Client: My target is the tail completion protein: MAERWAQMTTDVIKGVAARIYEIMDGHATIYTGEVPQGYEPPCFFIEVLNAATELIVGRRYLETVNLNVSYFAPERDDGTVDHMNLEEIGERLRCALEYIHAAGNLTSGTDISSAEGDGAIHVAVTYAVHTLVPREEIPLMETLTQTPSVKEGG

My starting nanobody, numbered sequentially along the chain, is: QVQLQESGGGLVQAGGSLRLSCAASGRNVDKYNMGWFRQAPGKEREFVAAISWNGSTTKYVDSVKGRFTISRDNSKNTVYLEMNSLKPEDTAVYYCGAFIVANVSSNTGDLVDYWGQGTQVTVSS

The predicted pose of the binder on its target:
């Protein structure tokens, strides 16, 4: 179903958010999707830049999510941008985003890079997950399954 | 892991008041944003109210603004929903949710990390 692919994107977003939460020890606000009015630093924005589905072979698909994490640091007392804090958090993000758990599955990040812009540090990363669309069962005979592969009924 | 337990539901007459509680347990529960959702029979679950982990920001669905107040007491790891001027339309199962991503709504309920079991609120006319 098309909703299954939207769930994969959500699972990646939650995995990224959990990693940010860990490196900040819970001391940051994390947003995704529509940006709320009046956000206050320190804060993070998770933006999905692209999501794609590619058939590899048979019922095996590659799901790719390209996303950006923007971090805004607290302003210095004089109102200037804290570039050292941006660089510090950017380095921690590049390391932290090498692996996330998406729906409980360890998922590696690739093409990780960062750049400062517009008073924030932006970290880009790509996650790819292979999925296998279940085969429709043939209503002839009950079959003996030697590998545990089960379509969730719920 | 975080576990959430709602309480305080029940039967009340229209115009009445109830206070819902959500007790949280587990690691780092004071660092989660918390919210209330409700599901009426035959309808999808909808967002009601949310409060940030440090209590600085609250958000409400328009239909409850001015009637409901969300608050939290991190010393007790408990979130409250004060419901006043209750209407029959408020009848639903109310769920507590814990989430890292701050901007959850009915359309983003999938971003809730942990759910409670729910508590029934019934408002009679």
């Amino acid at each position: 179903m098309a909703e299954r692919w939207a769930q994969m994107t959500t699972d990646v977003i939650k995995g990224v958010a959990a990693r940010i939460y860990e490196i900040m020890d819970g001391h940051a606000t994390i947003y995704t999707g529509e940006v709320p009015q009046g956000y206050e630093p320190p804060c993070f924005f998770i933006e999905v830049l692209n999501a794609a589905t590619e058939l590899i072979v048979g019922r095996r698909y590659l799901e790719t999510v390209n996303l950006n994490v923007s971090y805004f640091a607290p302003e210095r007392d004089d109102g200037t941008v804290d570039h050292m804090n941006l660089e510090e958090i950017g380095e921690r993000l590049r390391c932290a985003l090498e692996y996330i758990h998406a729906a409980g599955n360890l998922t590696s990040g690739t093409d990780i890079s960062s750049a400062e812009g517009d008073g924030a540090i932006h970290v880009a990363v790509t996650y790819a997950v292979h999925t296998l669309v279940p085969r429709e069962e043939i209503p002839l005979m009950e079959t003996l399954t030697q590998t545990p592969s089960v379509k969730e009924g719920g | 892991q975080v576990q959430l337990q709602e309480s305080g539901g029940g039967l009340v007459q229209a115009g009445g008041s109830l206070r819902l509680s959500c007790a949280a347990s587990g690691r780092n529960v004071d660092k989660y944003n918390m919210g209330w959702f409700r599901q009426a029979p035959g309808k999808e679950r909808e967002f009601v109210a949310a409060i940030s982990w440090n209590g600085s920001t609250t958000k409400y669905v328009d239909s409850v603004k001015g009637r409901f107040t969300i608050s939290r007491d991190n010393s007790k790891n408990t979130v409250y929903l004060e419901m006043n001027s209750l209407k029959p339309e408020d009848t639903a199962v109310y769920y507590c949710g814990a989430f890292i991503v701050a901007n959850v709504s009915s359309n983003t309920g999938d971003l809730v990390d942990y759910w409670g079991q729910g508590t029934q609120v019934t408002v009679s006319s």

Consultant: All structures and binding effects here are computed predictions, not laboratory measurements.

Client: Does T108S make the nanobody bind the target better?

Consultant: Yes, predicted binding goes up, making this design the reference, our best so far. Neither residue at this CDR3 position steadily touches the target, so the effect is probably indirect. Binder V101 gains packing on target I13 and I30, and A102 gains a backbone hydrogen bond with target T32, while I100 and N103 lose some packing.

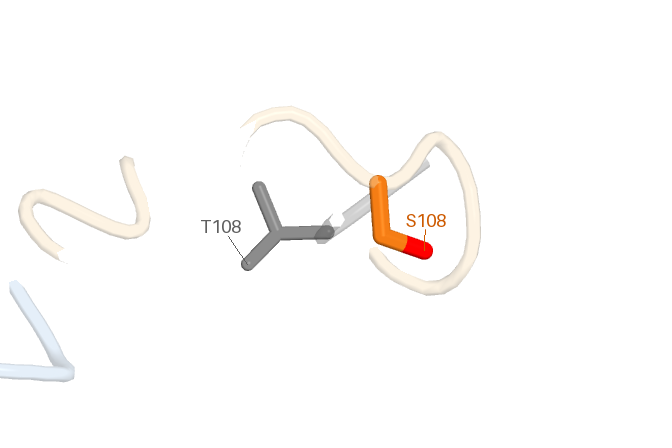
T108S, with no target residue close enough to draw; close-ups show old side chains gray, new ones orange and target residues blue. Each close-up shows one of several predicted models, with close polar atoms joined by dashes; a bond that most other predictions lack is treated as absent in the text.

Client: Is A102F a gain-of-affinity replacement?

Consultant: No, it reduces predicted affinity. Both residues at this CDR3 position pair their backbone with target I30 and T32 and pack on target Y31, so the ring finds no new partner. Other contacts shift both ways, leaving the decline unexplained.

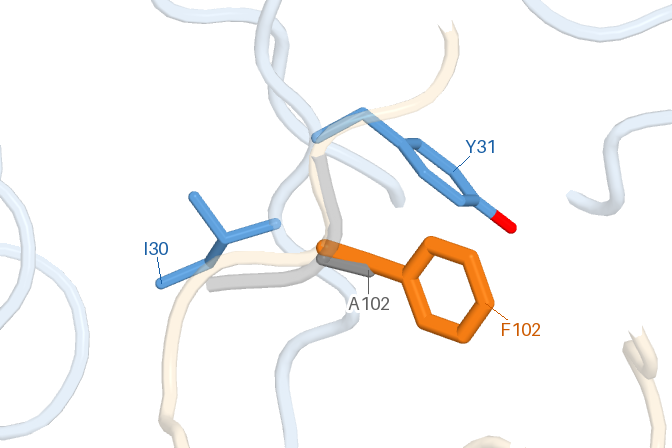
A102F beside target I30 and Y31.

Client: Would N103D disrupt binding?

Consultant: Yes, modelled binding weakens. In CDR3, asparagine packs on target T32; aspartate adds packing on target Y31 and hydrogen bonds to the backbone of T32 and G33. However, binder V101 loses target I30 and S105 loses target G33, which may outweigh those gains.

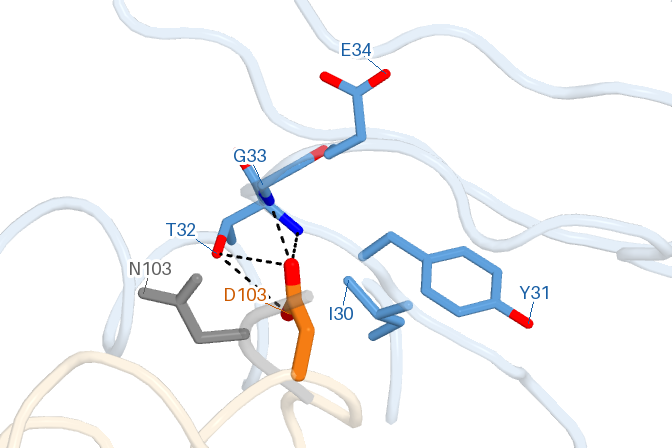
N103D beside target I30, Y31, T32, G33 and E34.

Client: Where does S52T/S105D stand relative to the reference?

Consultant: Behind it, in the predictions. CDR2 position 52 makes no steady contact either way. In CDR3, S105 packs on target G33 and hydrogen-bonds to the backbone of E34, whereas aspartate does neither. A negative charge may be unwelcome near that glutamate, but this design cannot separate the replacements.

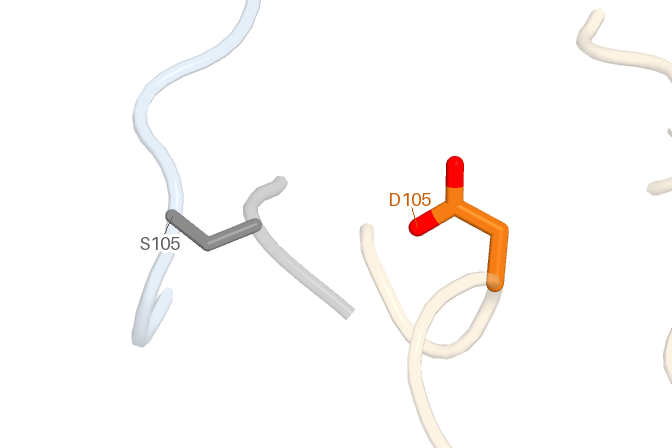
S105D, with the old binder laid onto the new pose and no target residue close enough to draw.

Client: Can Y32A be regarded as beneficial for engaging the target?

Consultant: No, it is predicted to be strongly detrimental. The CDR1 tyrosine packs on Y21 in the target's helix, and alanine loses that contact. Binder A102 also loses its backbone bond with target T32, so the ring may both cover Y21 and support CDR3.

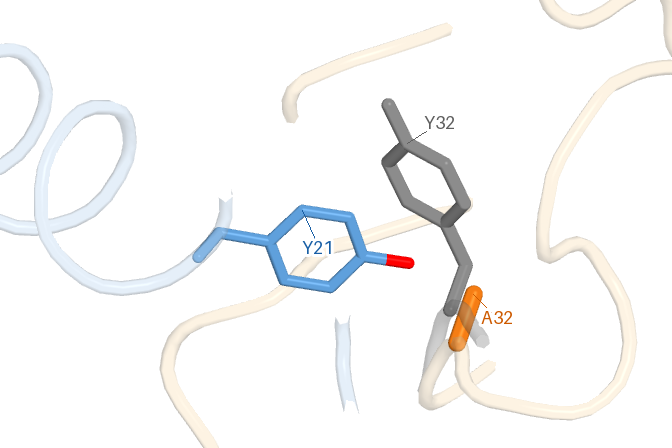
Y32A beside target Y21.

Client: Does K31Y improve binding?

Consultant: No, computed binding stays about the same, so we keep lysine. Both residues at this CDR1 position pack on target Y21, G26 and H27. Tyrosine adds a hydrogen bond to H27 without evident benefit.

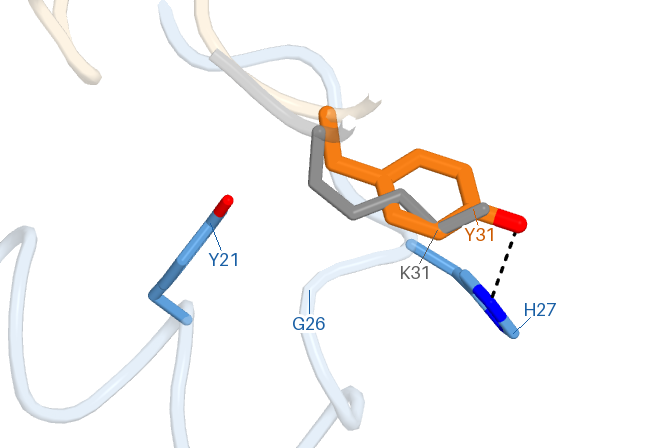
K31Y beside target Y21, G26 and H27.

Client: Does N103T raise affinity?

Consultant: No, predicted affinity falls. Threonine loses asparagine's packing on target T32. Next door, binder V104 loses its backbone bond with T32 and its packing on target Y31, suggesting that position 103 helps seat this stretch of CDR3.

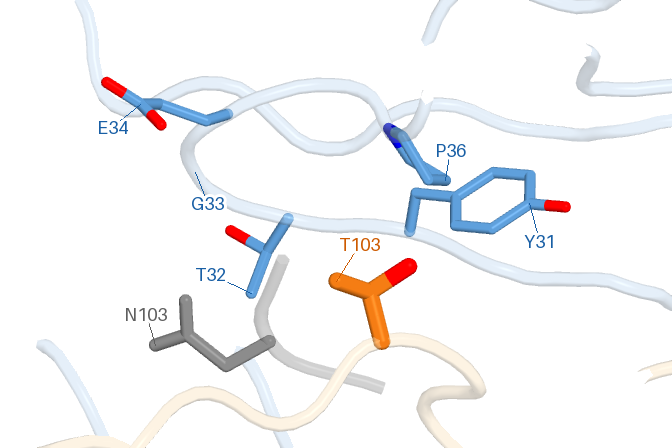
N103T beside target Y31, T32, G33, E34 and P36.

Client: Would S105D/V112I disturb binding?

Consultant: Yes, binding is expected to suffer. Aspartate again gives up serine's contacts with target G33 and E34, while CDR3 position 112 keeps its backbone hydrogen bond to target K14. S105D is a plausible cause, though it has not appeared alone.

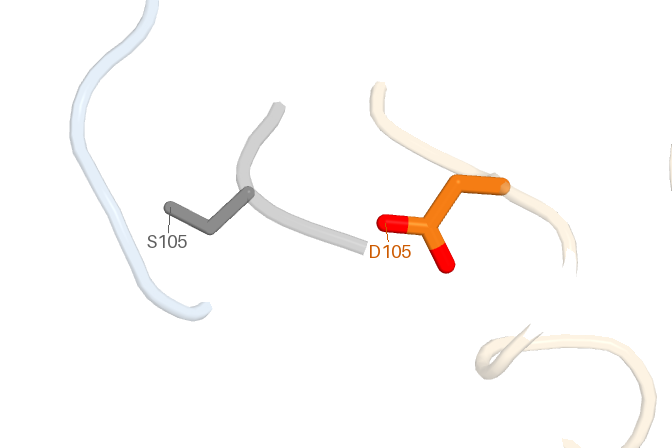
S105D, with the old binder overlaid on the new pose and no target residue near enough to show.

Client: How does K31R/A102F compare with the reference?

Consultant: It is predicted to be ahead and becomes the reference, retaining T108S. Arginine keeps lysine's packing and also reaches target D25, forming a salt bridge and a hydrogen bond to its backbone. F102 has the same partners as alanine, and binder T57 gains a hydrogen bond to target Y31. Since A102F alone fares worse, arginine likely drives the gain, though it may depend on the pairing.

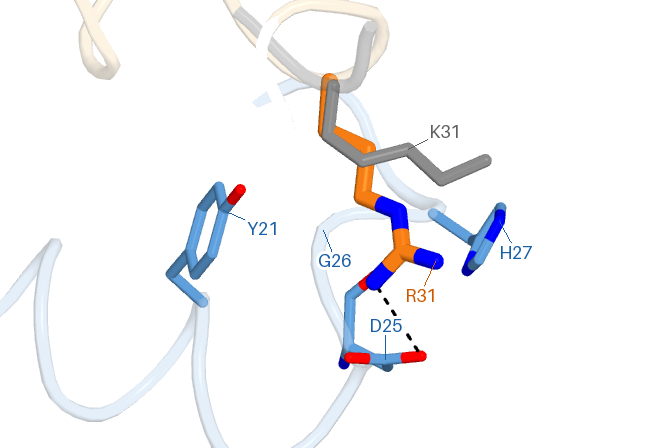
K31R beside target Y21, D25, G26 and H27.

Client: Is V112I beneficial by itself?

Consultant: No, it is detrimental in the predictions. The backbone bond to target K14 persists, but in CDR2, W53 loses packing on target A28 and T29, and T57 on target Y31. The bulkier side chain may shift how the binder sits.

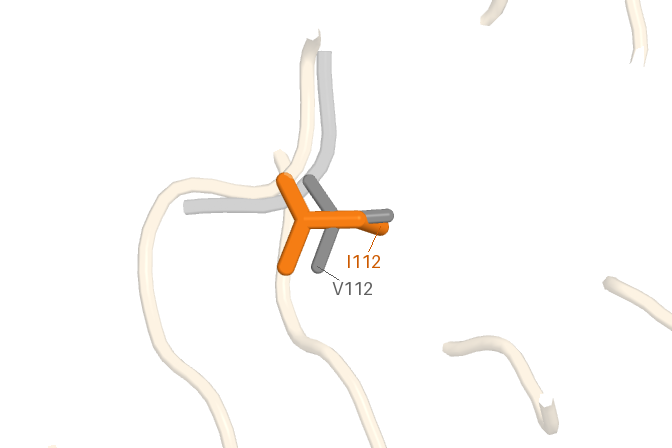
V112I, with no target residue close enough to draw.

Client: Does F102V make it bind better?

Consultant: No, predicted binding is about the same, and phenylalanine stays. Valine preserves the backbone bonds with target I30 and T32 and the packing on target Y31. The pairing evidently needs no aromatic ring.

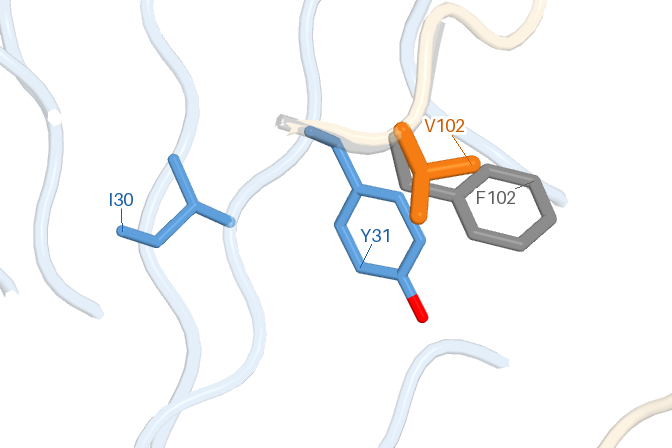
F102V beside target I30 and Y31.

Client: Does N103H bring a gain in affinity?

Consultant: No, computed affinity drops. Histidine packs on target T32 as asparagine does, but binder R31 loses its salt bridge with target D25. The local contacts don't explain this, although position 103 again seems to influence contacts elsewhere.

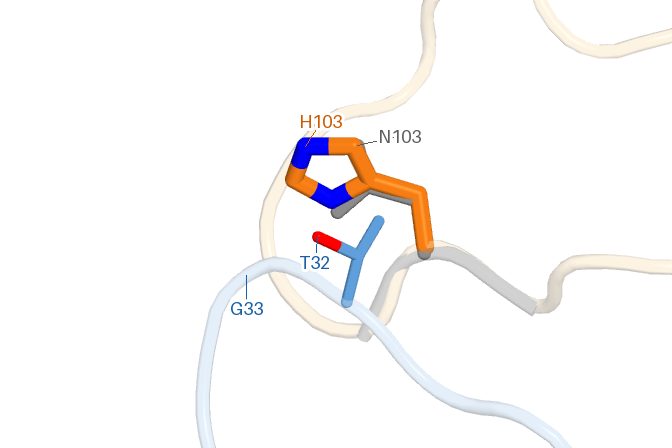
N103H beside target T32 and G33.

Client: Would R31I disrupt binding?

Consultant: Yes, predicted binding is impaired. Isoleucine packs on target Y21 and bonds to it through the backbone, but loses D25, G26 and H27. A shorter, uncharged side chain seems unable to span this loop or complement its aspartate.

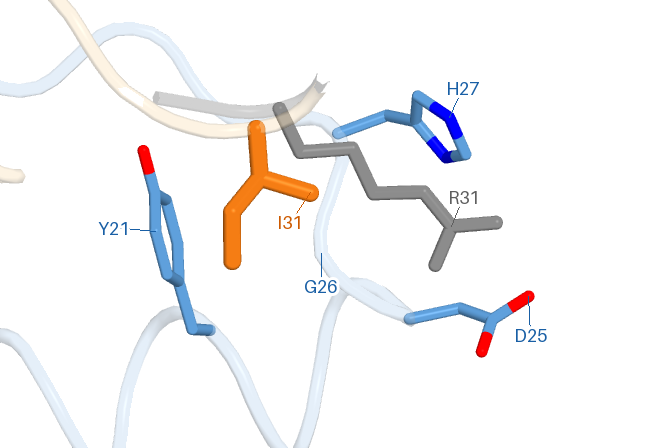
R31I beside target Y21, D25, G26 and H27.

Client: Where does S56D stand?

Consultant: Behind the reference, by prediction. The CDR2 serine packs on target E40, while aspartate makes no steady contact, plausibly because like charges repel. Neighboring binder T57 also loses its hydrogen bond to target Y31.

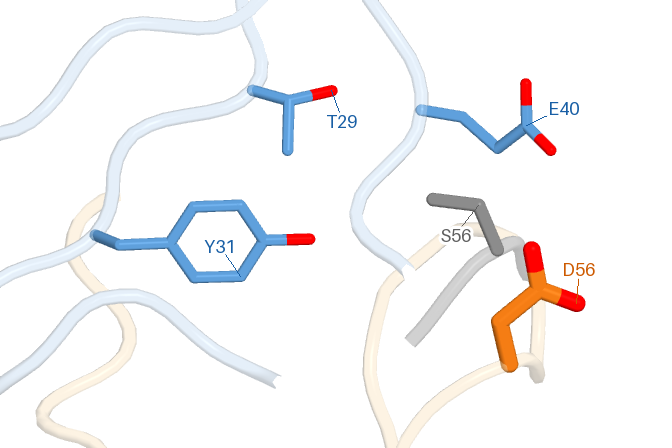
S56D beside target T29, Y31 and E40.

Client: Can W53R be considered beneficial?

Consultant: Yes, it is predicted to help, and it joins the reference. In CDR2, tryptophan packs on target H27, A28 and T29 and hydrogen-bonds to T29. Arginine still packs on H27 and T29, but bonds instead to the backbone of G26 and H27. Its flexible reach and hydrogen-bond donors probably suit the loop's carbonyls. Binder R31 also gains a hydrogen bond to H27, although V112 loses its bond to target K14.

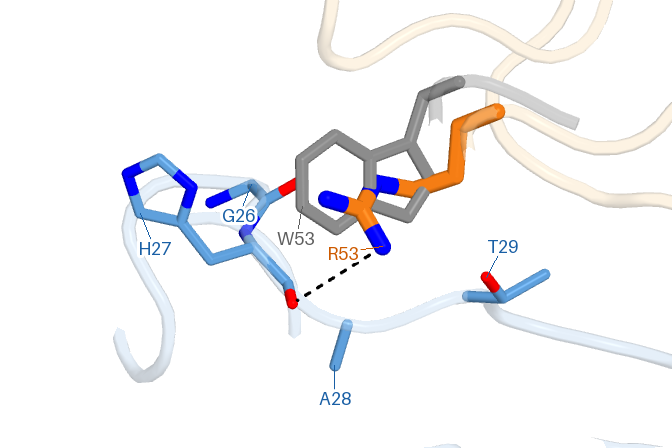
W53R beside target G26, H27, A28 and T29.

Client: Does R31Y strengthen binding?

Consultant: No, modelled binding is worse. Tyrosine packs on target Y21 and G26 but loses all contact with D25 and the hydrogen bond to H27. It matches lysine earlier yet trails arginine here, which suggests that actually reaching D25 matters more than charge alone.

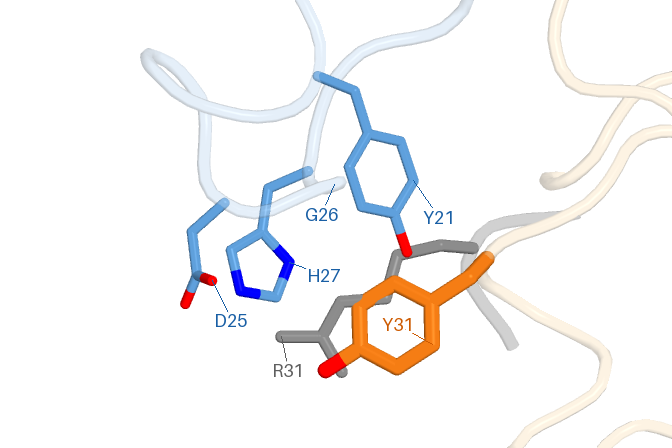
R31Y beside target Y21, D25, G26 and H27.

Client: Is F102I an affinity-raising replacement?

Consultant: No, it lowers predicted affinity. Its own contacts are unchanged, but binder R31 and R53 lose their hydrogen bonds to target H27. Those losses may matter, though it is unclear why isoleucine costs something here when valine does not earlier.

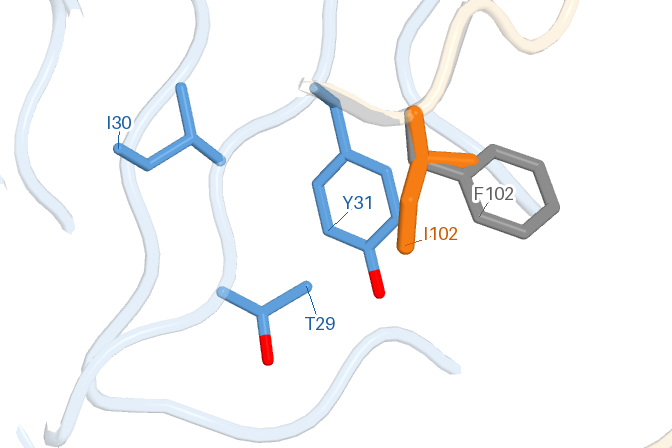
F102I beside target T29, I30 and Y31.

Client: Would R53W/N103D disrupt binding?

Consultant: Yes, computed binding declines. Tryptophan regains its bond to target T29 and packing on A28 but gives up the bonds to the G26 and H27 backbone. Aspartate, like asparagine, packs on target T32. Earlier comparisons disfavor each residue separately, so both may contribute.

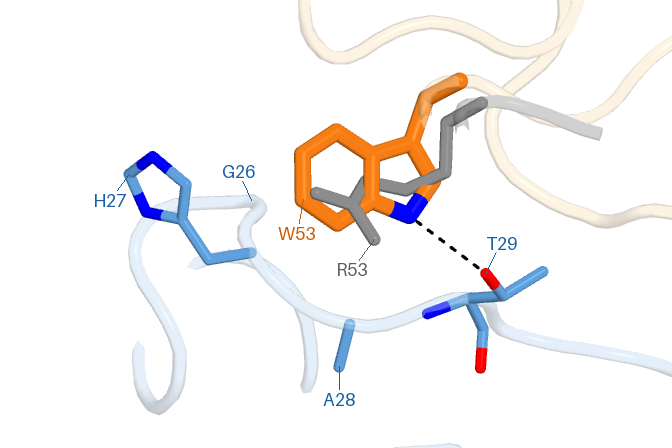
R53W beside target G26, H27, A28 and T29.

Client: Which design is best overall?

Consultant: K31R/W53R/A102F/T108S, which has a confidently modelled interface and is predicted to bind far better than the start: QVQLQESGGGLVQAGGSLRLSCAASGRNVDRYNMGWFRQAPGKEREFVAAISRNGSTTKYVDSVKGRFTISRDNSKNTVYLEMNSLKPEDTAVYYCGAFIVFNVSSNSGDLVDYWGQGTQVTVSS

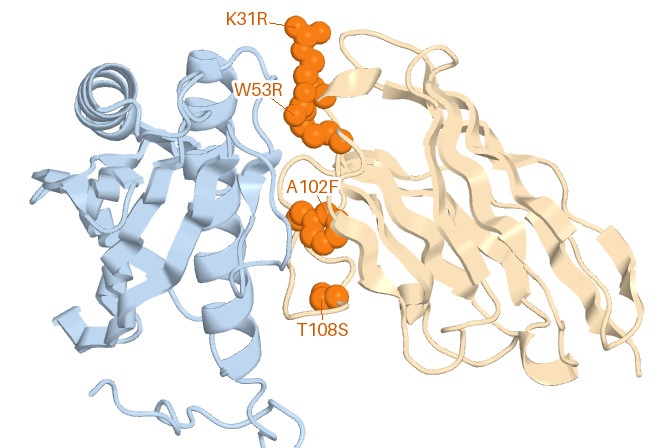
The final complex, with the target pale blue, the binder pale orange and side chains that differ from the start as orange spheres.

Client: What does this target want from a binder?

Consultant: The predictions favor long, positively charged hydrogen-bond donors facing the target's D25 to H27 loop: arginine at binder 31 for the salt bridge and at 53 for the loop backbone. They also favor keeping tyrosine at binder 32, although its contact with target Y21 is not steady in the final model.

In CDR3, binder 102 and 104 pair their backbones with the target's I30 to T32 stretch, with phenylalanine or valine serving at 102. Hydrophobic I100, V101 and L111 cover the target's helix around Y21, I13 and K14. The predictions prefer asparagine at binder 103, serine at 108 and valine at 112.

They argue against shrinking binder 32, exchanging R31 for isoleucine or tyrosine, and placing aspartate at 103, at 56 near target E40 or, less certainly, at 105 near target E34.